# Substitutions in a Nanobody Against a DUF4783 Domain-Containing Protein

The target is a DUF4783 domain-containing protein from Bacteroidota, and the binder is a nanobody of 117 residues.

Target sequence: MKTRLIISTIIISFSISLHAQDSDQVMSQIKAAIKSMNASALASHFSDRIDLETPGIDGSYSKNQAEVIINDFFKKEPLKSFTINHQGSSNDGSKYMIGTYINKSDKEYRVYILIKISGDNFKINQLQFEED

Starting binder sequence, the first baseline: EVQLVESGGGLVQTGGSLRLSCTASGSTPPFFFEGWYRQVPGTQYELVAGIFSGGRVFYEDSVKGRFTISRDNAKNTLYLQMNSLKPEDTGMYYCAGLERSRPELSWGQGTQVTVSS

Backbone model:
Amino acid sequence: MKTRLIISTIIISFSISLHAQDSDQVMSQIKAAIKSMNASALASHFSDRIDLETPGIDGSYSKNQAEVIINDFFKKEPLKSFTINHQGSSNDGSKYMIGTYINKSDKEYRVYILIKISGDNFKINQLQFEED
Amino acid sequence: EVQLVESGGGLVQTGGSLRLSCTASGSTPPFFFEGWYRQVPGTQYELVAGIFSGGRVFYEDSVKGRFTISRDNAKNTLYLQMNSLKPEDTGMYYCAGLERSRPELSWGQGTQVTVSS
């Protein structure tokens, strides 16, 4: 009967720390999706409306439209390397990542990813692949 | 190496305005990102406003509509126009830039902004 009390305590302690762990986990999952050129995995983190820039495209799109656009970008610009140059946060709880996407033709794109907190969720609000 | 020098900080009343400047000197390659960071002593640097090489800007929510970031390429100078200042805007403000070939930000020395009630 003492075992049931320990389980309850562990559940409460885990719930308190879950928010910070989810933030780091979401950012890691976004990095991995880009490194694998997985548009579906990346789009699973999109907000319902996302500001998206890729070559020749700059606008506000639905999650589904943005997935199609990113999948096309990965097909046309196959990855050689992706590196995060800088990441951080703002006082409003926003997270951002700034990186470099180099395709197999050695063309470089500056990558900007803005992640907004909404309750317990982190979603991509802005994604840019800017040709240098 | 690039050198960044901030100016324009000072003491101002609530509701007042300041214009921060950050001049890059030396042989300066293009930045793909530049920003104004704020530090309250004993805390991490927080991005207040940023500008990308393509001209797209970022503002933290608390400064939207009050602060404007801009760049004068001819003067190699980054600006932060700060209007409707509040006591919570008080802090040390740093200019920072991310050069194409470097993995880390280049930082200025900082300029103090103090907003009295």

Every structure and outcome below was computed, not measured: a change in binding means that a structure prediction model rated the variant's interface differently. Residues are numbered sequentially along each chain, not by an antibody scheme.

## 1. L105E in CDR3

The first substitution replaced the binder's L105, in the third binding loop (CDR3), with glutamate. This exchanged a greasy side chain for a negatively charged one. The baseline had no reliably predicted placement on the target, so no contact could be assigned to L105.

It seems that L105E, when placed in the baseline, was unfavorable to predicted binding. E105 had no dependable placement either, so the contacts do not explain the result. The baseline kept L105.

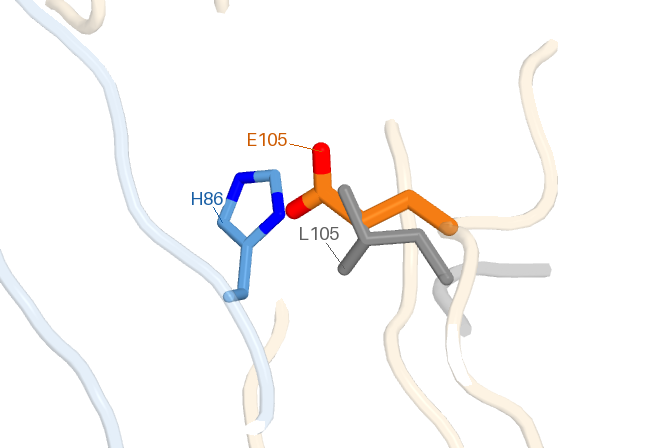
Close-up of L105E, with the old side chain in gray, the new one in orange and target residue H86 in blue. Only one of the repeated predictions is pictured each time, with dashes for its possible hydrogen bonds; the description keeps to bonds found in a majority of the models.

## 2. P103N in CDR3

Position 103 lies two residues before L105 in the same loop. Here proline, whose side chain cannot hydrogen-bond, gave way to asparagine, which is small and polar. With the baseline still lacking a trustworthy pose, P103 had no assigned contact.

The binder was changed by P103N, and what followed for predicted binding was enhancement. N103 hydrogen-bonded to the target's N85. The gain may reflect the polar group that asparagine brought to a polar neighbor. N103 was carried into the new baseline.

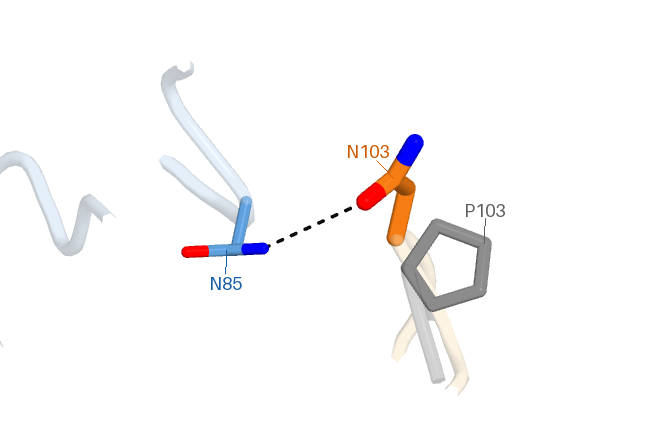
Close-up of P103N, with target residue N85.

## 3. R100F in CDR3

The binder's R100 formed a salt bridge with the target's D132, but it also lay close to the target's R110, which has the same charge. The substitution to phenylalanine removed the positive charge and put an aromatic ring in its place.

R100F weakened predicted binding. No confident placement remained, so no contact could be read for F100. A likely reason is that phenylalanine cannot pair with an acidic residue as arginine does. R100 stayed in the baseline.

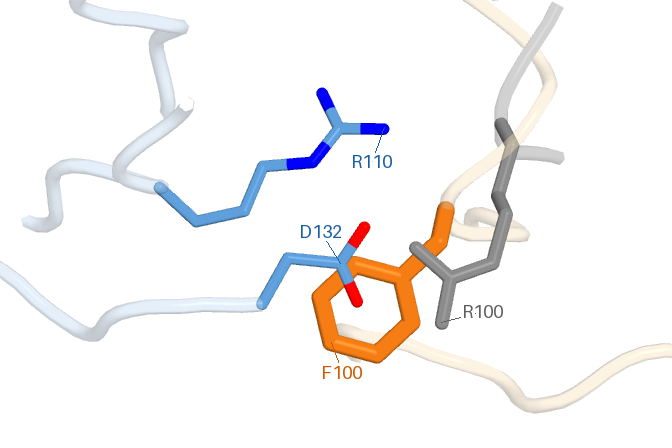
Close-up of R100F, with target residues R110 and D132.

## 4. F32H in CDR1

F32 sits in the first binding loop, where its ring rested against the target's R110. Histidine also has an aromatic ring, but a smaller and more polar one.

For the F32H variant, predicted binding to the target probably deteriorated. The model no longer settled on a clear arrangement, and H32 had no assignable contacts. Histidine perhaps offered too little hydrophobic surface to replace phenylalanine. The baseline retained F32.

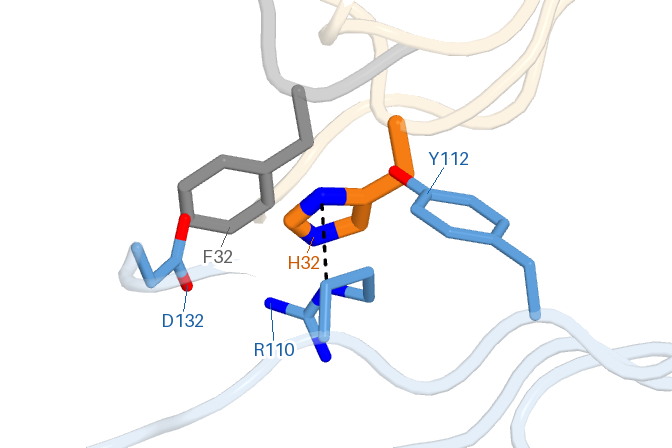
Close-up of F32H, with target residues R110, Y112 and D132.

## 5. L98F in CDR3

The binder's L98 packed against the target's H86 and I98. Phenylalanine kept the position hydrophobic while making the side chain larger and aromatic.

It seems that L98F, when placed in the baseline, was highly favorable to predicted binding. F98 still covered H86 and I98, and it also reached the target's N85 and R110. Its larger surface plausibly helped.

Other contacts shifted too. F32 now packed on Y112, R56 paired with D51 instead of E53, and R100 gained a salt bridge with E130. Meanwhile G54 lost a backbone hydrogen bond to E130, and N103 lost its bond to N85. F98 joined N103 in the new baseline.

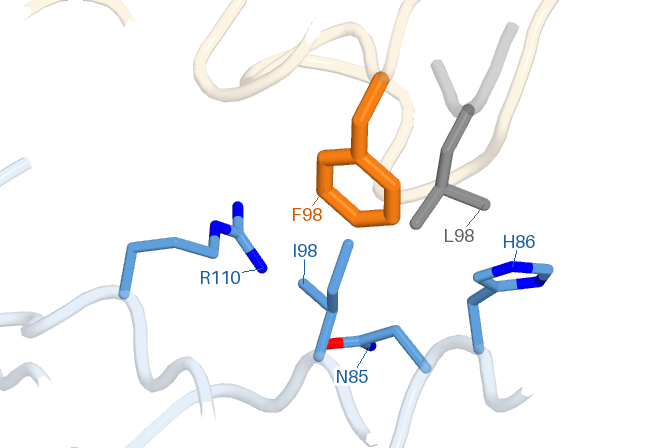
Close-up of L98F, with target residues N85, H86, I98 and R110.

## 6. F58I in CDR2

F58, in the second binding loop, lay against the target's S90 and L114. Isoleucine is also hydrophobic, but it is smaller and has no ring.

The binder was changed by F58I, and what followed for predicted binding was severe impairment. The predicted pose lost its reliability, leaving I58 without a defined contact. Isoleucine supplies neither an aromatic surface nor a hydrogen-bonding group, which may be why it failed here. F58 remained in the baseline.

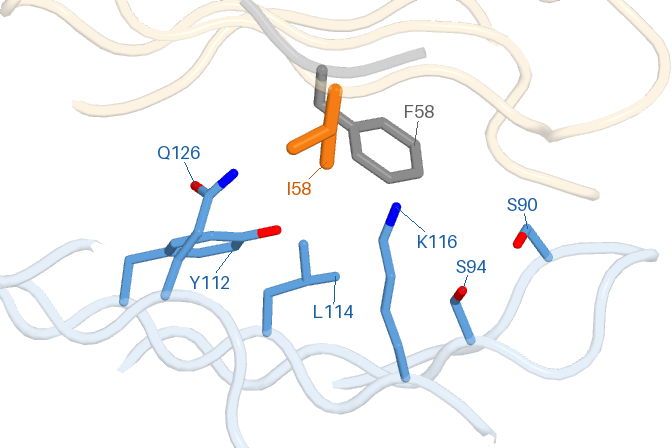
Close-up of F58I, with target residues S90, S94, Y112, L114, K116 and Q126.

## 7. N103I in CDR3

By this stage the binder's N103 packed on the target's N85 and hydrogen-bonded to R110. The substitution to isoleucine exchanged its polar group for a branched hydrocarbon.

N103I greatly weakened predicted binding. I103 still packed on N85, but the side chain could no longer hydrogen-bond to R110, a loss that probably mattered. Nearby, R100 lost its backbone hydrogen bond to R110, while R102 gained one and F52 packed on Q128. The baseline kept N103.

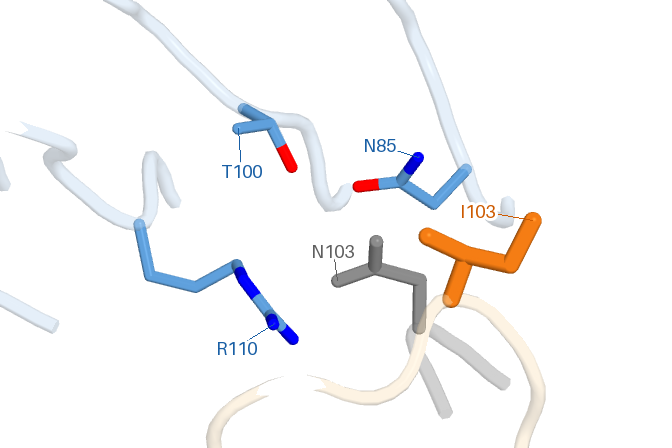
Close-up of N103I, with target residues N85, T100 and R110.

## 8. F98T in CDR3

The binder's F98 spanned four target residues: N85, H86, I98 and R110. Threonine is much smaller, partly polar and not aromatic.

For the F98T variant, predicted binding to the target probably deteriorated by a wide margin. T98 had no contacts that could be assigned, because the model gave no dependable pose. Threonine is likely too small to replace the packing surface of phenylalanine. F98 stayed.

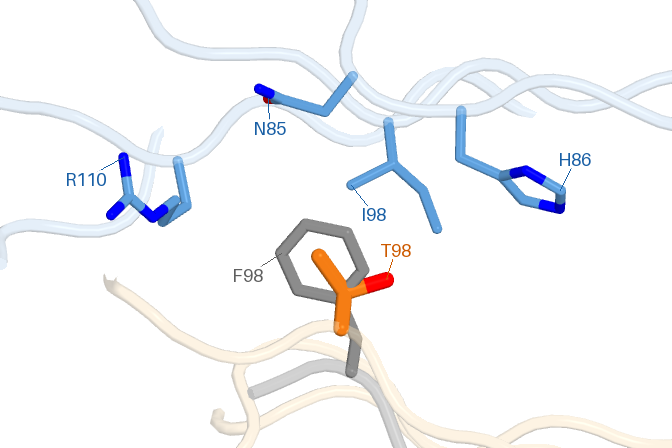
Close-up of F98T, with target residues N85, H86, I98 and R110.

## 9. N103Q in CDR3

N103 again contacted the target's N85 by packing and R110 by a hydrogen bond. Glutamine carries the same amide group on a side chain one carbon longer, so this variant changed length while preserving polarity.

It seems that N103Q, when placed in the baseline, was strongly unfavorable to predicted binding. Q103 made only marginal contact with the target's N85, T100, E108 and R110. The extra length may have fitted poorly. Elsewhere, F98 lost its packing on H86, while Y37 came to pack on Y96. N103 was retained.

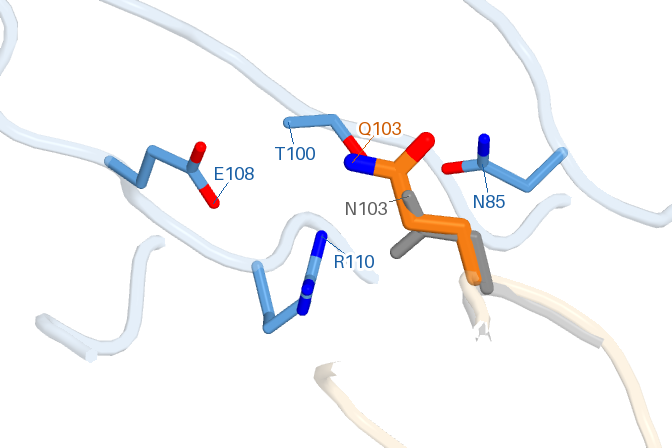
Close-up of N103Q, with target residues N85, T100, E108 and R110.

## 10. F58N in CDR2

The binder's F58 still packed on the target's S90 and L114. This substitution brought in asparagine, which is smaller than phenylalanine and polar.

The binder was changed by F58N, and what followed for predicted binding was enhancement. N58 gave up the ring's packing and hydrogen-bonded to the target's Q126. Two polar side chains make a natural pair, which could account for the gain. The neighboring E60 also packed on S90 and D92. N58 was carried forward alongside N103 and F98.

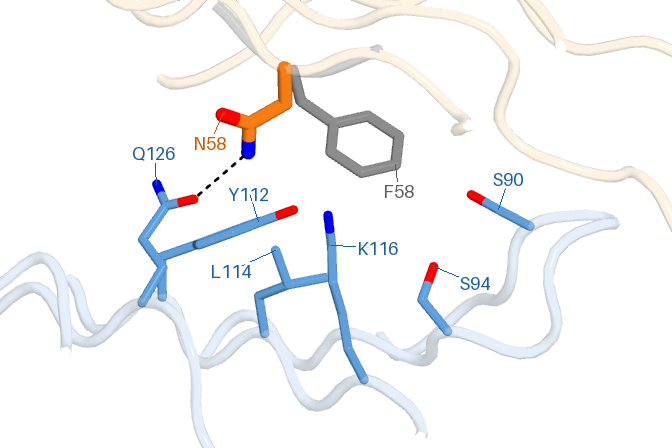
Close-up of F58N, with target residues S90, S94, Y112, L114, K116 and Q126.

## 11. R100F in CDR3, in the Current Baseline

This substitution was tried again, now with F98 and N58 present. The binder's R100 formed salt bridges with the target's E130 and D132, and its backbone hydrogen-bonded to R110.

R100F weakened predicted binding. This time F100 had clear contacts, packing on the target's N85, I98 and R110. That packing probably did not make up for the lost charge pairing. N58 gained a hydrogen bond to Y112, and N103 exchanged its bond to R110 for one to N85. F98 no longer packed on R110, and E60 moved away from the like-charged D92. The baseline kept R100.

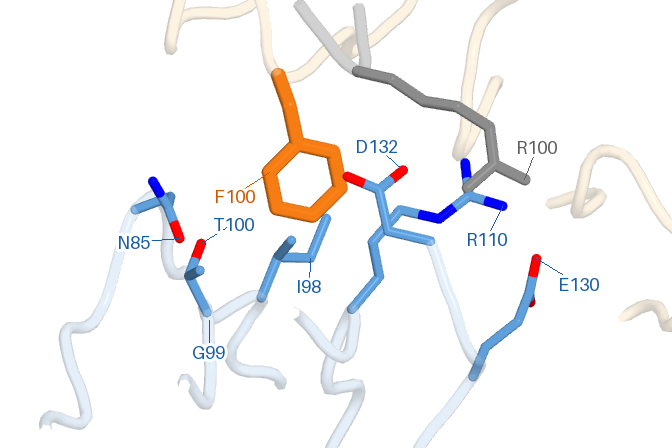
Close-up of R100F in the later baseline, with target residues N85, I98, G99, T100, R110, E130 and D132.

## 12. R56G in CDR2

The binder's R56 formed salt bridges with the target's D51 and D58 and a hydrogen bond to Q128. Glycine removed the entire side chain.

For the R56G variant, predicted binding to the target probably deteriorated sharply. G56 held no lasting contact with the target. With no side chain, it could not answer the acidic residues opposite, the likeliest cause of the loss. R56 remained.

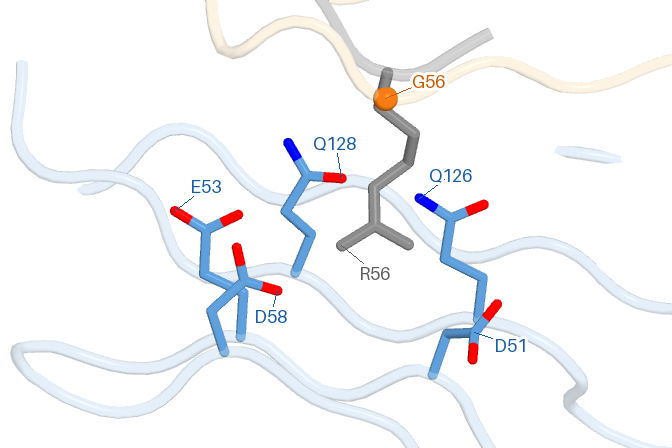
Close-up of R56G, with target residues D51, E53, D58, Q126 and Q128.

## 13. R56K in CDR2

The same arginine, with its links to the target's D51, D58 and Q128, was next replaced by lysine. Lysine is also positively charged but has a different end group.

It seems that R56K, when placed in the baseline, was inconsequential for predicted binding. K56 kept the salt bridge with D58 and formed another with E53, while the contacts with D51 and Q128 disappeared. Preserving the positive charge was apparently enough. The baseline continued with R56.

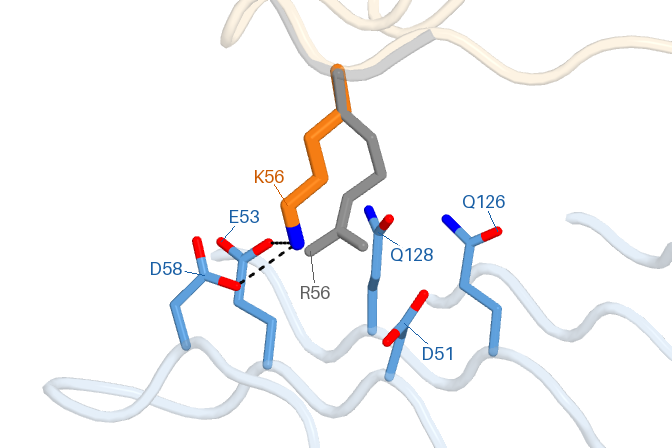
Close-up of R56K, with target residues D51, E53, D58, Q126 and Q128.

## 14. L105P in CDR3

The binder's L105 now had a defined contact, packing on the target's H86. Proline is also nonpolar, but its side chain closes back onto the backbone and restricts it.

The binder was changed by L105P, and what followed for predicted binding was severe impairment. No trustworthy pose survived, so P105 had no contacts to describe. Proline's rigidity may have disturbed the loop. L105 was kept.

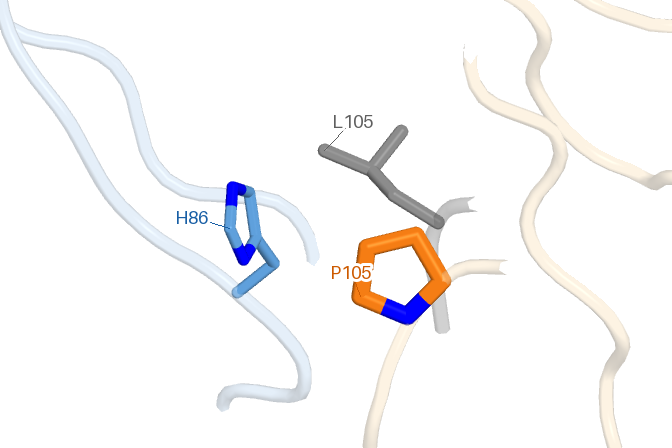
Close-up of L105P, with target residue H86.

## 15. F32I in CDR1

In the baseline, the binder's F32 packed on four target residues: I98, R110, Y112 and E130. Isoleucine preserved the hydrophobic character but not the ring.

F32I greatly weakened predicted binding. The model offered no firm placement for the variant, and I32 had no definable contacts. The loss of a broad aromatic surface is a plausible reason. F32 stayed in place.

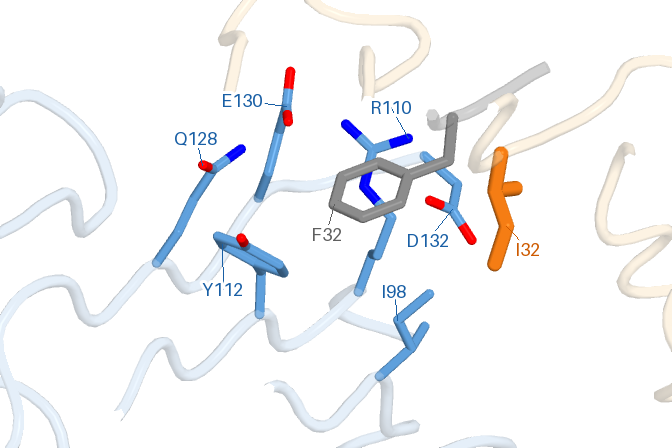
Close-up of F32I, with target residues I98, R110, Y112, Q128, E130 and D132.

## The Final Design and What This Target Wants

The best design combined P103N, L98F and F58N, and its predicted binding was far better than that of the start.

Final binder sequence: EVQLVESGGGLVQTGGSLRLSCTASGSTPPFFFEGWYRQVPGTQYELVAGIFSGGRVNYEDSVKGRFTISRDNAKNTLYLQMNSLKPEDTGMYYCAGFERSRNELSWGQGTQVTVSS

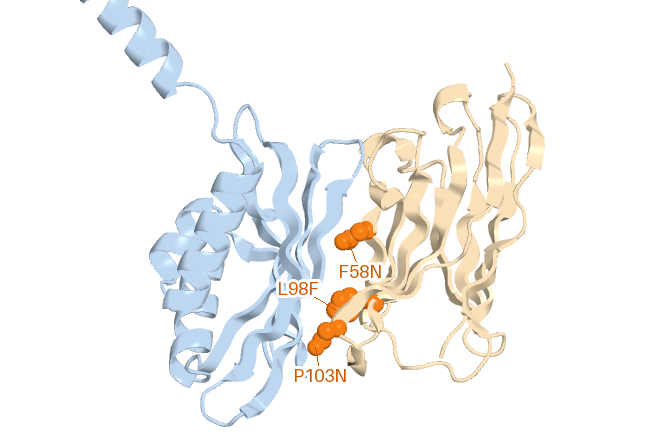
The whole final complex, with the target in pale blue, the binder in pale orange and the side chains that differ from the start as orange spheres.

The predictions favor aromatic surface at positions 32 and 98. F32 packed on the target's I98, R110, Y112 and E130, and F98 on N85, H86, I98 and R110. Neither histidine nor isoleucine replaced F32, and both leucine and threonine were inferior to F98.

Positive charge suits positions 56 and 100, which face acidic target residues. At 56, lysine served about as well as arginine, whereas glycine did not. At 100, phenylalanine was worse in two different baselines, even when it packed well.

Position 103 favored asparagine: proline, isoleucine and the longer glutamine all fared worse. Position 58 also favored asparagine, which hydrogen-bonded to the target's Q126. Phenylalanine was workable there, but isoleucine was poor. At 105, leucine packed on the target's H86 and is best kept; glutamate and proline were both unfavorable, though the reason is less certain.

Framework residues E46, L47 and D61 added predicted hydrogen bonds along the target's S89 to D92, and D61 also paired with K116. None of them was varied, so their importance remains untested. For this target, the predictions advise against removing the charge at 56 or 100, shrinking the aromatics at 32 or 98, or lengthening the side chain at 103.